Redesigning a minibinder for a DUF2971 protein, swap by swap

The target is a DUF2971 domain-containing protein from Bacteroidota.

Target sequence: MIKRFTNSEIPKTLYKYRDWSNNYHQDLIRKREIYITNPSDFNDPFENIPIRWDLISEEECDNQHYEIFKYIFKDKSEQEIRKIAKEITNSKILLHPSKLSIENPNQIEDWNNKIGILSLSEECDNILMWSHYAKNHTGFVLGFDTNLFLNNSDFDYIENVKYCTGYPIIKSIGENDDFYKKFFHKSNDWQYEKEWRLSKNHIKDRLYVIPKEAITELIIGCKMNNKTKSEIVDIAKNSLGSNLKIYQAKKDIENFKLNINLIEN

Starting minibinder: GVLKNLSDEEKKELLELFLKVSVNNILSGMSESYLKDHFQRVRKFVKKNFDDKFINWFIEEAEKEEKEMKDEESIKEMKKFIEEIKQ

This is the structural model for those sequences.
């Protein structure tokens, strides 16, 4: 069962912007195959953010352990619980793993090598994303029904990206949220992407086959030529499910936006 | 030490907390070298502070967690954890 970090509502449809001139992007339609990215390969160097720790004293460790143990050791005096807390502080069992090791680029790379990330967007009509990821509006967008995509999925987590001005700070003691902070946080500069990520721990094969019925929308870029449009539509009808809807993106007559018009059920 | 005055229930709650942390570290994909260090810390503390009755119970709970794991790498690391505690 896929897990969440927040209570935010999963959109009914999530989108992927692609470039038909790229053979691997074509395979998303031809074979329903998509490559699940290694985080080390993200094109934004700020995606591999440095680890920032709340540098806490030994005394603060003792205090945080005390607060945890008050709820476990209800019949003990404060003095007794603080002695237990000191033993646990000295054991280093509850300290966050990264605080206990020397900061090591190889450890980060080793972690990334085990992780797979699939990036999707809430929006199918973002003009910057069409420019950046769909080859200047000549490419295409696929829509994924999230219920069908996530049903019996092999992914561990789905979550929207949190957009921040500063690098997140990872706490030395407490629940391990460093995975969420490392892989689901980005600069505010990217908030226009309205990104959702699916993640897989311990990824074995980065080539993922999407269920046929989960791809429910195809959107043709406003600058795609008619020959390419005919080709992609024919292939999509043969390769994807009968529930596919096909749309044409067109420039709005009055505003700096795209209109997404249904052309085939 | 101070831990000997804990009730049987309190000892089990503390061990359950250690197990939860260890499982989270395994499932999060932490490095093999980090996991080995963590397992050794848990072993050292548990052997020092708990009788065989609680250590055996702790091993049994860890074996239950292993049986629920789906991923082969996680199962491998969980077996290393169990073996470490048995030493």
């Amino acid at each position: 069962m896929i897990k969440r970090f927040t209570n935010s509502e999963i959109p009914k449809t999530l989108y992927k912007y692609r470039d038909w001139s790229n053979n691997y992007h074509q395979d998303l339609i031809r074979k329903r195959e998509i490559y699940i990215t290694n985080p080390s390969d993200f094109n934004d160097p700020f995606e591999n953010i440095p680890i920032r720790w709340d540098l806490i004293s030994e005394e603060e460790c003792d205090n945080q352990h005390y607060e945890i143990f008050k709820y476990i050791f209800k019949d003990k005096s404060e003095q007794e619980i603080r002695k237990i807390a000191k033993e646990i502080t000295n054991s280093k069992i509850l300290l966050h793993p990264s605080k206990l090791s020397i900061e090591n680029p190889n450890q980060i790379e080793d972690w990334n090598n085990k992780i797979g990330i699939l990036s999707l967007s809430e929006e199918c009509d973002n003009i910057l994303m069409w420019s950046h990821y769909a080859k200047n509006h000549t490419g295409f967008v696929l829509g994924f029904d999230t219920n069908l995509f996530l049903n019996n999925s092999d992914f561990d987590y789905i979550e929207n990206v949190k957009y921040c001005t500063g690098y997140p700070i990872i706490k030395s003691i407490g629940e391990n949220d460093d995975f969420y902070k490392k892989f689901f946080h980005k600069s505010n500069d990217w908030q226009y992407e309205k990104e959702w990520r699916l993640s897989k721990n311990h990824i074995k094969d980065r080539l993922y086959v999407i269920p046929k019925e989960a791809i429910t929308e195809l959107i043709i870029g406003c600058k795609m030529n008619n020959k390419t449009k005919s080709e992609i539509v024919d292939i999509a009808k043969n390769s994807l499910g009968s529930n596919l809807k096909i749309y044409q993106a067109k420039k709005d007559i009055e505003n700096f936006k795209l209109n997404i018009n249904l052309i085939e059920n | 030490g101070v831990l000997k005055n804990l009730s049987d229930e309190e000892k089990k709650e503390l061990l359950e907390l250690f197990l939860k942390v260890s499982v989270n570290n395994i499932l999060s994909g932490m490095s093999e070298s980090y996991l080995k260090d963590h397992f050794q810390r848990v072993r050292k503390f548990v052997k020092k502070n708990f009788d065989d009755k609680f250590i055996n119970w702790f091993i049994e709970e860890a074996e239950k967690e292993e049986k629920e794991m789906k991923d082969e790498e996680s199962i491998k690391e969980m077996k290393k954890f169990i073996e470490e505690i048995k030493q």

All structures here are computed, as is every verdict on whether binding gains, loses or holds steady; nothing is measured.

What does G1S+D71H+S74D do to the starting binder?

Prediction: Binding improves. None of the three original residues holds a steady contact, and S1 still has none. The new loop residue H71 hydrogen-bonds to target D156 and rests against target H202, while D74, in the fourth helix, hydrogen-bonds to that same histidine. This polar pairing plausibly helps, as may a new salt bridge from binder K20 to target E175. The mutant becomes the parent, the design on which further swaps are made.

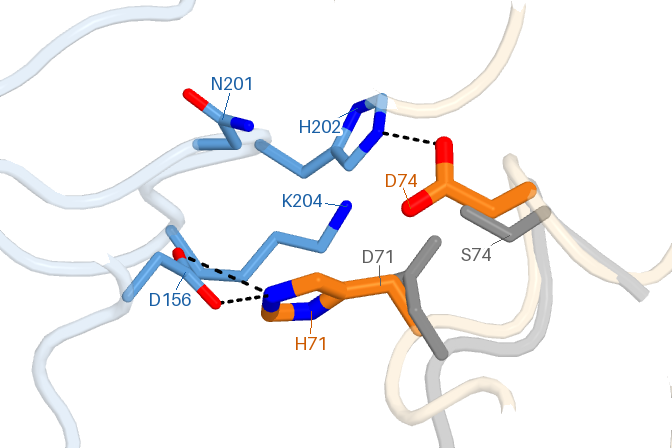
D71H and S74D beside target D156, N201, H202 and K204, with old side chains gray, new ones orange and target residues blue. Throughout, dashed lines are the polar contacts of just the one model drawn; some don't hold up in repeat predictions, and the text doesn't count them.

How does V2A+G29L, in two of the binder's loops, compare with that parent?

Prediction: This pair improves binding. A2 keeps the valine's contacts with target K83 and I84 and adds a backbone hydrogen bond to E87. Where G29 only grazed target W111, leucine reaches W111, K114, I115, N201 and H202. Filling that space with a nonpolar side chain is a likely benefit, though the swaps are not tested separately. Both carry forward.

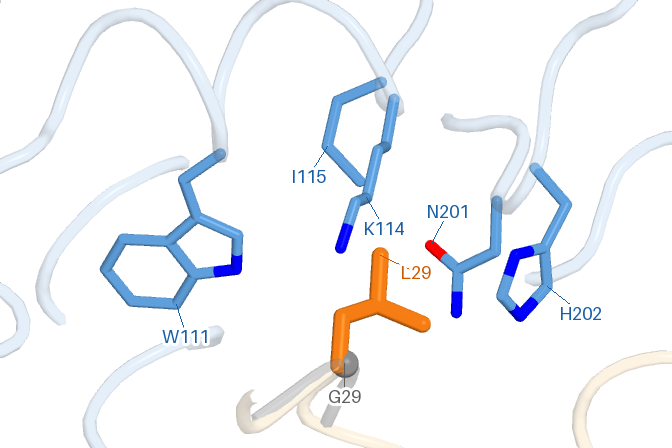
G29L with target W111, K114, I115, N201 and H202.

What about E10N+E73R+D74S, in the first and fourth helices?

Prediction: The mutant is expected to impair binding. N10 still touches target F73, but without a charge it loses the salt bridge to K76. R73 trades a bridge with target K204 for one with D110, and S74 drops the hydrogen bond to H202. The binder also shifts on the target. Removing three acids that each had a partner probably costs more than the new bridge returns, and the parent stays.

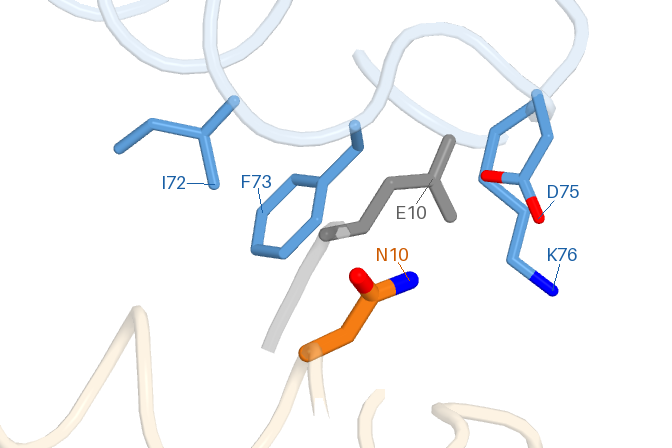
E10N near target I72, F73, D75 and K76.

How does L14N+R41K, in the first and second helices, fare?

Prediction: Binding is severely impaired, and the model cannot place the binder with confidence. In the parent, L14 lies against target F69 and R41 against target K92. Arginine to lysine preserves the charge, so the likelier culprit is a polar asparagine facing an aromatic ring. Neither swap is kept.

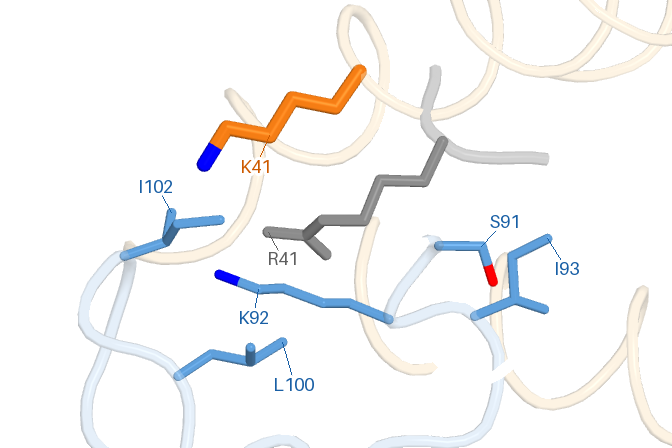
R41K overlaid on the parent's pose, with target S91, K92, I93, L100 and I102.

What happens with L6E+H38Y, in the opening loop and second helix?

Prediction: These swaps greatly impair binding. E6 still meets target F73 and forms a salt bridge to K76, but binder E10 loses its own bridge to that lysine. Y38 keeps the histidine's contact with target I93 and adds a hydrogen bond to its backbone. A charge may suit F73 less well than leucine does, yet the contacts hardly account for so large a drop. The parent stands.

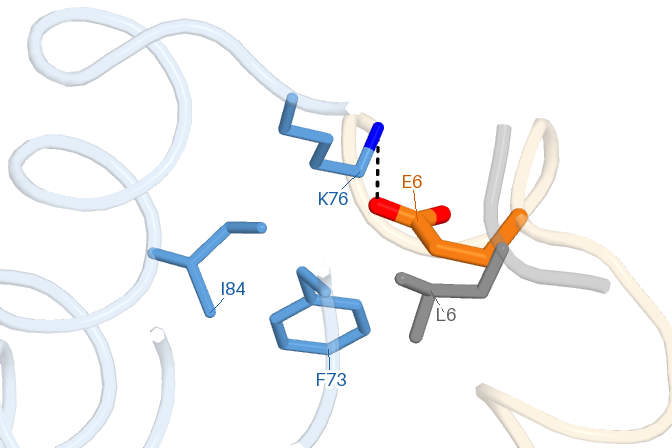
L6E beside target F73, K76 and I84.

Does F18V+K20A, within the first helix, make a difference?

Prediction: Binding is essentially unchanged. The smaller V18 keeps target I93 but no longer reaches I88, and A20 gives up the salt bridge to target E175. Apparently neither the full aromatic ring nor that bridge is essential. With no clear gain, the parent is retained.

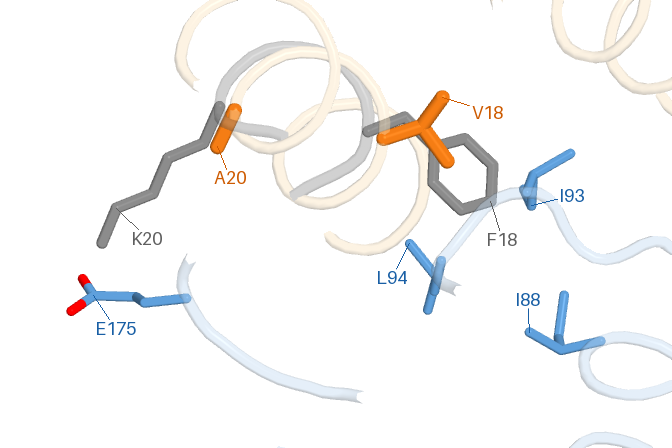
F18V and K20A with target I88, I93, L94 and E175.

And F18V+F45V, in the first and second helices?

Prediction: Binding holds about level. Both phenylalanines lie against target I88 and I93. V18 now only brushes I93 and L94, while V45 keeps I93 and lets go of I88 and S91. Meanwhile binder L3 moves from target I84 onto E87 and I88, which may make up for the lost packing. The parent again stays.

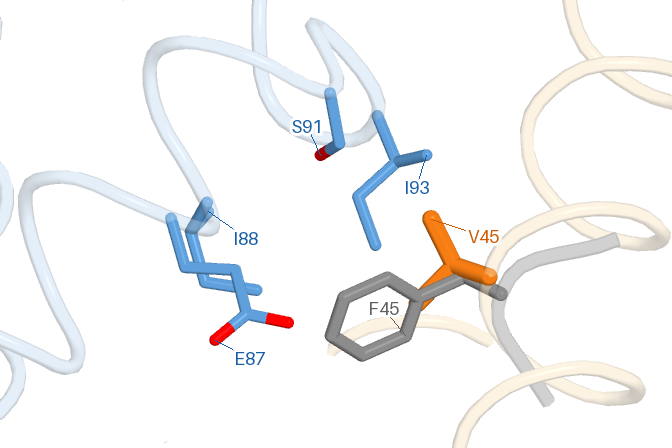
F45V with target E87, I88, S91 and I93.

What comes of N25D+F45V+F54I, spread across three helices?

Prediction: The combination is predicted to improve binding, for reasons the contacts leave unclear. D25 loses a hydrogen bond to target N176 and sits near the like-charged D178. V45 again keeps only target I93, and position 54 has no steady contact either way. Elsewhere, binder L3 gains target E87 and I88, and binder N24 gains E175, so a subtle resettling may be responsible. This mutant is the new parent.

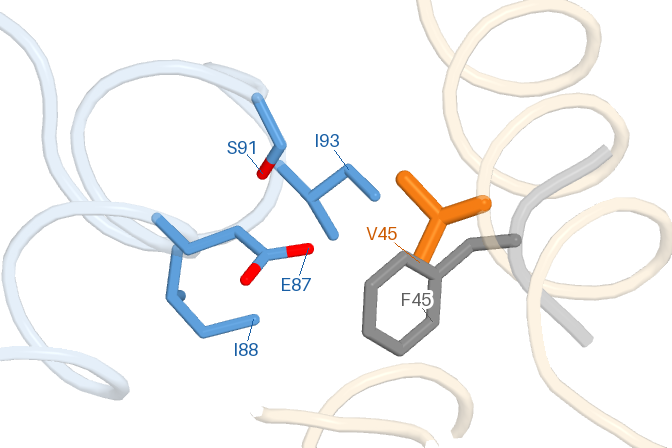
F45V alongside target E87, I88, S91 and I93.

How does the first helix take E10R+F18W+N24D?

Prediction: Binding suffers badly, with no reliable pose. Judging from the parent, R10 would put a positive charge by target K76, where glutamate made a salt bridge. W18 would bring extra bulk to target I88, I93 and L94, and D24 would set an acid against target E175. Any of these could contribute, and all are dropped.

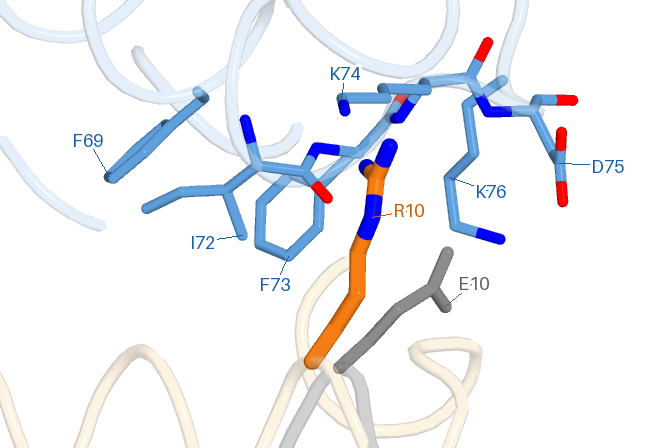
E10R overlaid on the parent's pose, with target F69, I72, F73, K74, D75 and K76.

What is the effect of N5D+K20Q+E73K?

Prediction: It impairs binding by a wide margin. Loop position 5 only skims target K76 before and after. K20 has no steady partner in this parent, whereas Q20 hydrogen-bonds to the backbone of target G174. K73 still touches target H202 but loses the salt bridge to K204. That charge reversal is the natural suspect, echoing the earlier mutant containing E73R. The parent is unchanged.

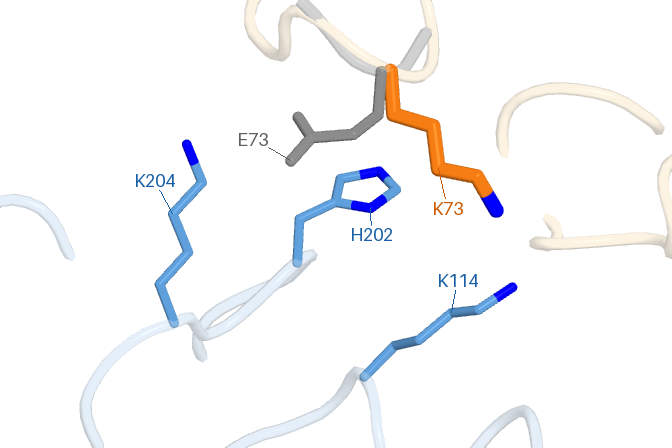
E73K near target K114, H202 and K204.

Where does L14F+Y34W+R41K, in the first two helices, land?

Prediction: Binding is impaired. F14 adds target F73 and I93 to the leucine's F69 and I88. W34 settles on target P97, L100 and S101, where tyrosine made only glancing contact, and K41 leaves target K92. However, the pose shifts and binder F18 loses target I88. The larger rings may be displacing the binder more than improving its fit, so these swaps are set aside.

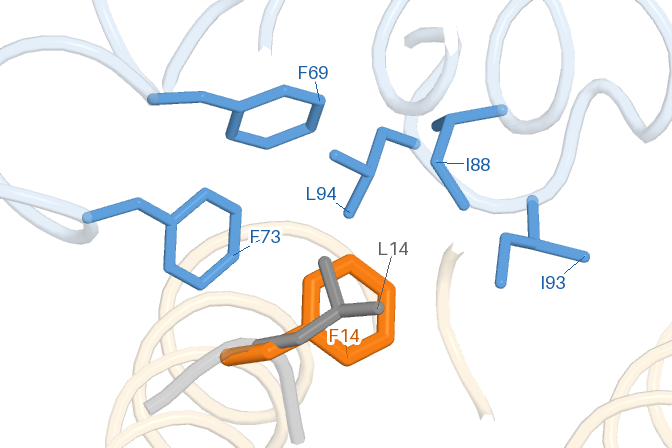
L14F among target F69, F73, I88, I93 and L94.

What does L14F+F18D do on one face of the first helix?

Prediction: It sharply impairs binding, and no dependable complex emerges. The parent's L14 and F18 together cover target F69, I88, I93 and L94. Aspartate would bring a charge onto this greasy surface, which is usually costly, and the larger F14 may add to the problem. The parent remains.

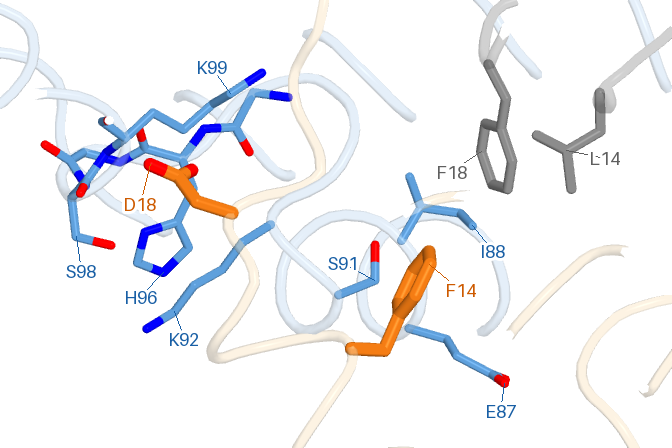
F18D and L14F overlaid on the parent's pose, with target residues including E87, I88, S91 and K92.

How about E10L+Y34W+H38W, across the first two helices?

Prediction: Binding falls steeply, and the binder's position becomes uncertain. Leucine cannot form the bridge that E10 makes to target K76. The tryptophans replace Y34, which grazes target K99 and L100, and H38, which rests on target I93. Lost charge pairing and crowding are both plausible causes. Nothing carries forward.

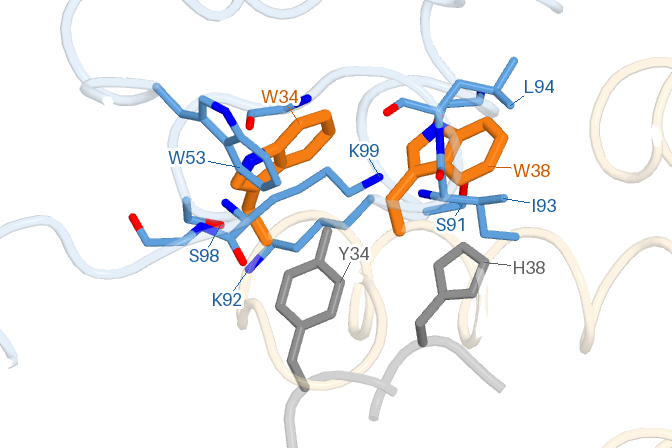
Y34W and H38W overlaid on the parent's pose, with target residues including K92, I93, K99 and L100.

What results from F18Q+M30W+R41Q?

Prediction: A large loss of binding, with no trustworthy pose. Q18 would offer a polar amide to target I88, I93 and L94, and W30 would enlarge a loop residue already touching target W111. Q41 removes a positive charge near target K92, but any relief appears to be outweighed. The parent is kept.

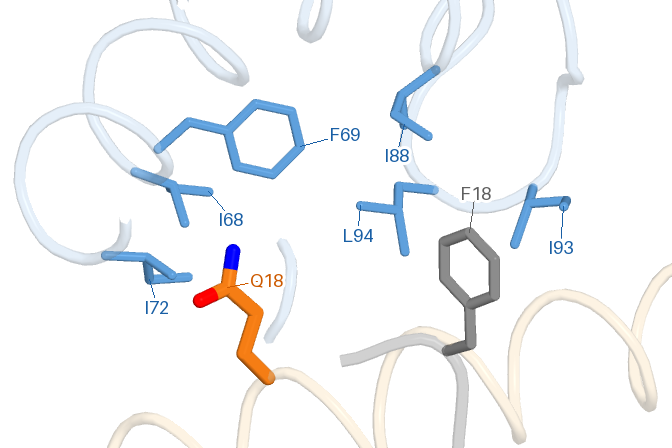
F18Q overlaid on the parent's pose, with target I68, F69, I72, I88, I93 and L94.

What follows from L6F+D74Q, near opposite ends of the binder?

Prediction: The pair impairs binding. F6 keeps target F73 but loses K76, and Q74 lacks the aspartate's hydrogen bond to target H202. The pose shifts, and binder A2 and L3 lose their contacts with target E87. Loosening at both ends could explain the result. Neither swap is adopted.

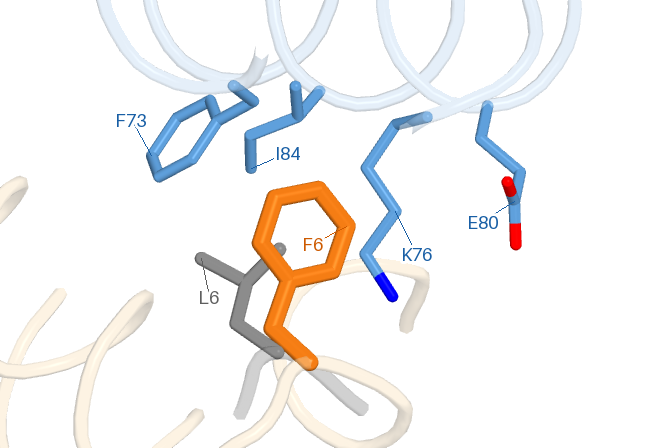
L6F beside target F73, K76, E80 and I84.

How does L14F+N49T, in the first and second helices, turn out?

Prediction: Binding is strongly impaired. F14 adds target F73 to its contacts with F69 and I88, while T49 loses a faint touch on target E87. Binder L3 comes away from target E87 and I88. Every mutant containing L14F fares worse than its parent, which suggests that the ring fits poorly, although it is never tested alone. The parent stays.

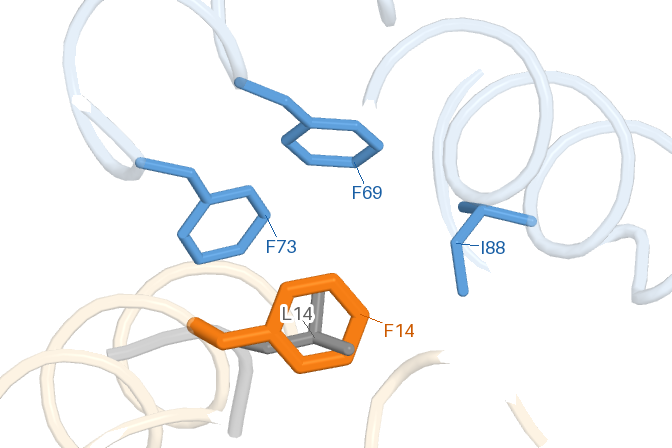
L14F with target F69, F73 and I88.

The best design overall is therefore the parent carrying G1S+V2A+N25D+G29L+F45V+F54I+D71H+S74D. It is predicted to bind far better than the starting design, with a confidently modelled interface.

Final sequence: SALKNLSDEEKKELLELFLKVSVNDILSLMSESYLKDHFQRVRKVVKKNFDDKIINWFIEEAEKEEKEMKHEEDIKEMKKFIEEIKQ

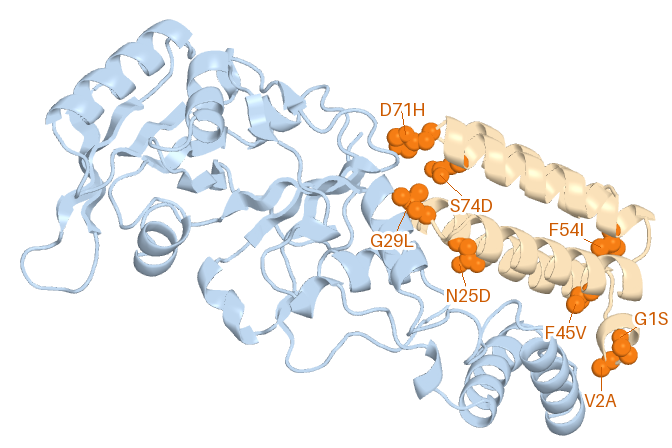
The whole final complex, with the target pale blue, the binder pale orange and side chains that differ from the start as orange spheres.

So what does this target want? The predictions favor nonpolar side chains on the patch formed by target F69, I72, F73, I88, I93 and L94, supplied by binder L3, L6, L14, L17, F18, V21, V42 and V45. Leucine looks best at 6 and 14, while valine is tolerated at 18 and 45. They also favor leucine at binder 29, beside target K114, I115, N201 and H202.

Around that packing, the predictions favor matched polar partners: binder E10 for target K76, E73 for target K204, H71 for target D156, and D74 for target H202. They weigh against removing those acids, putting polar residues at binder 14 or 18, and adding larger rings at 6, 14, 18, 30, 34 or 38. Since every mutant combines swaps, these preferences are inferences, firmest where several mutants agree.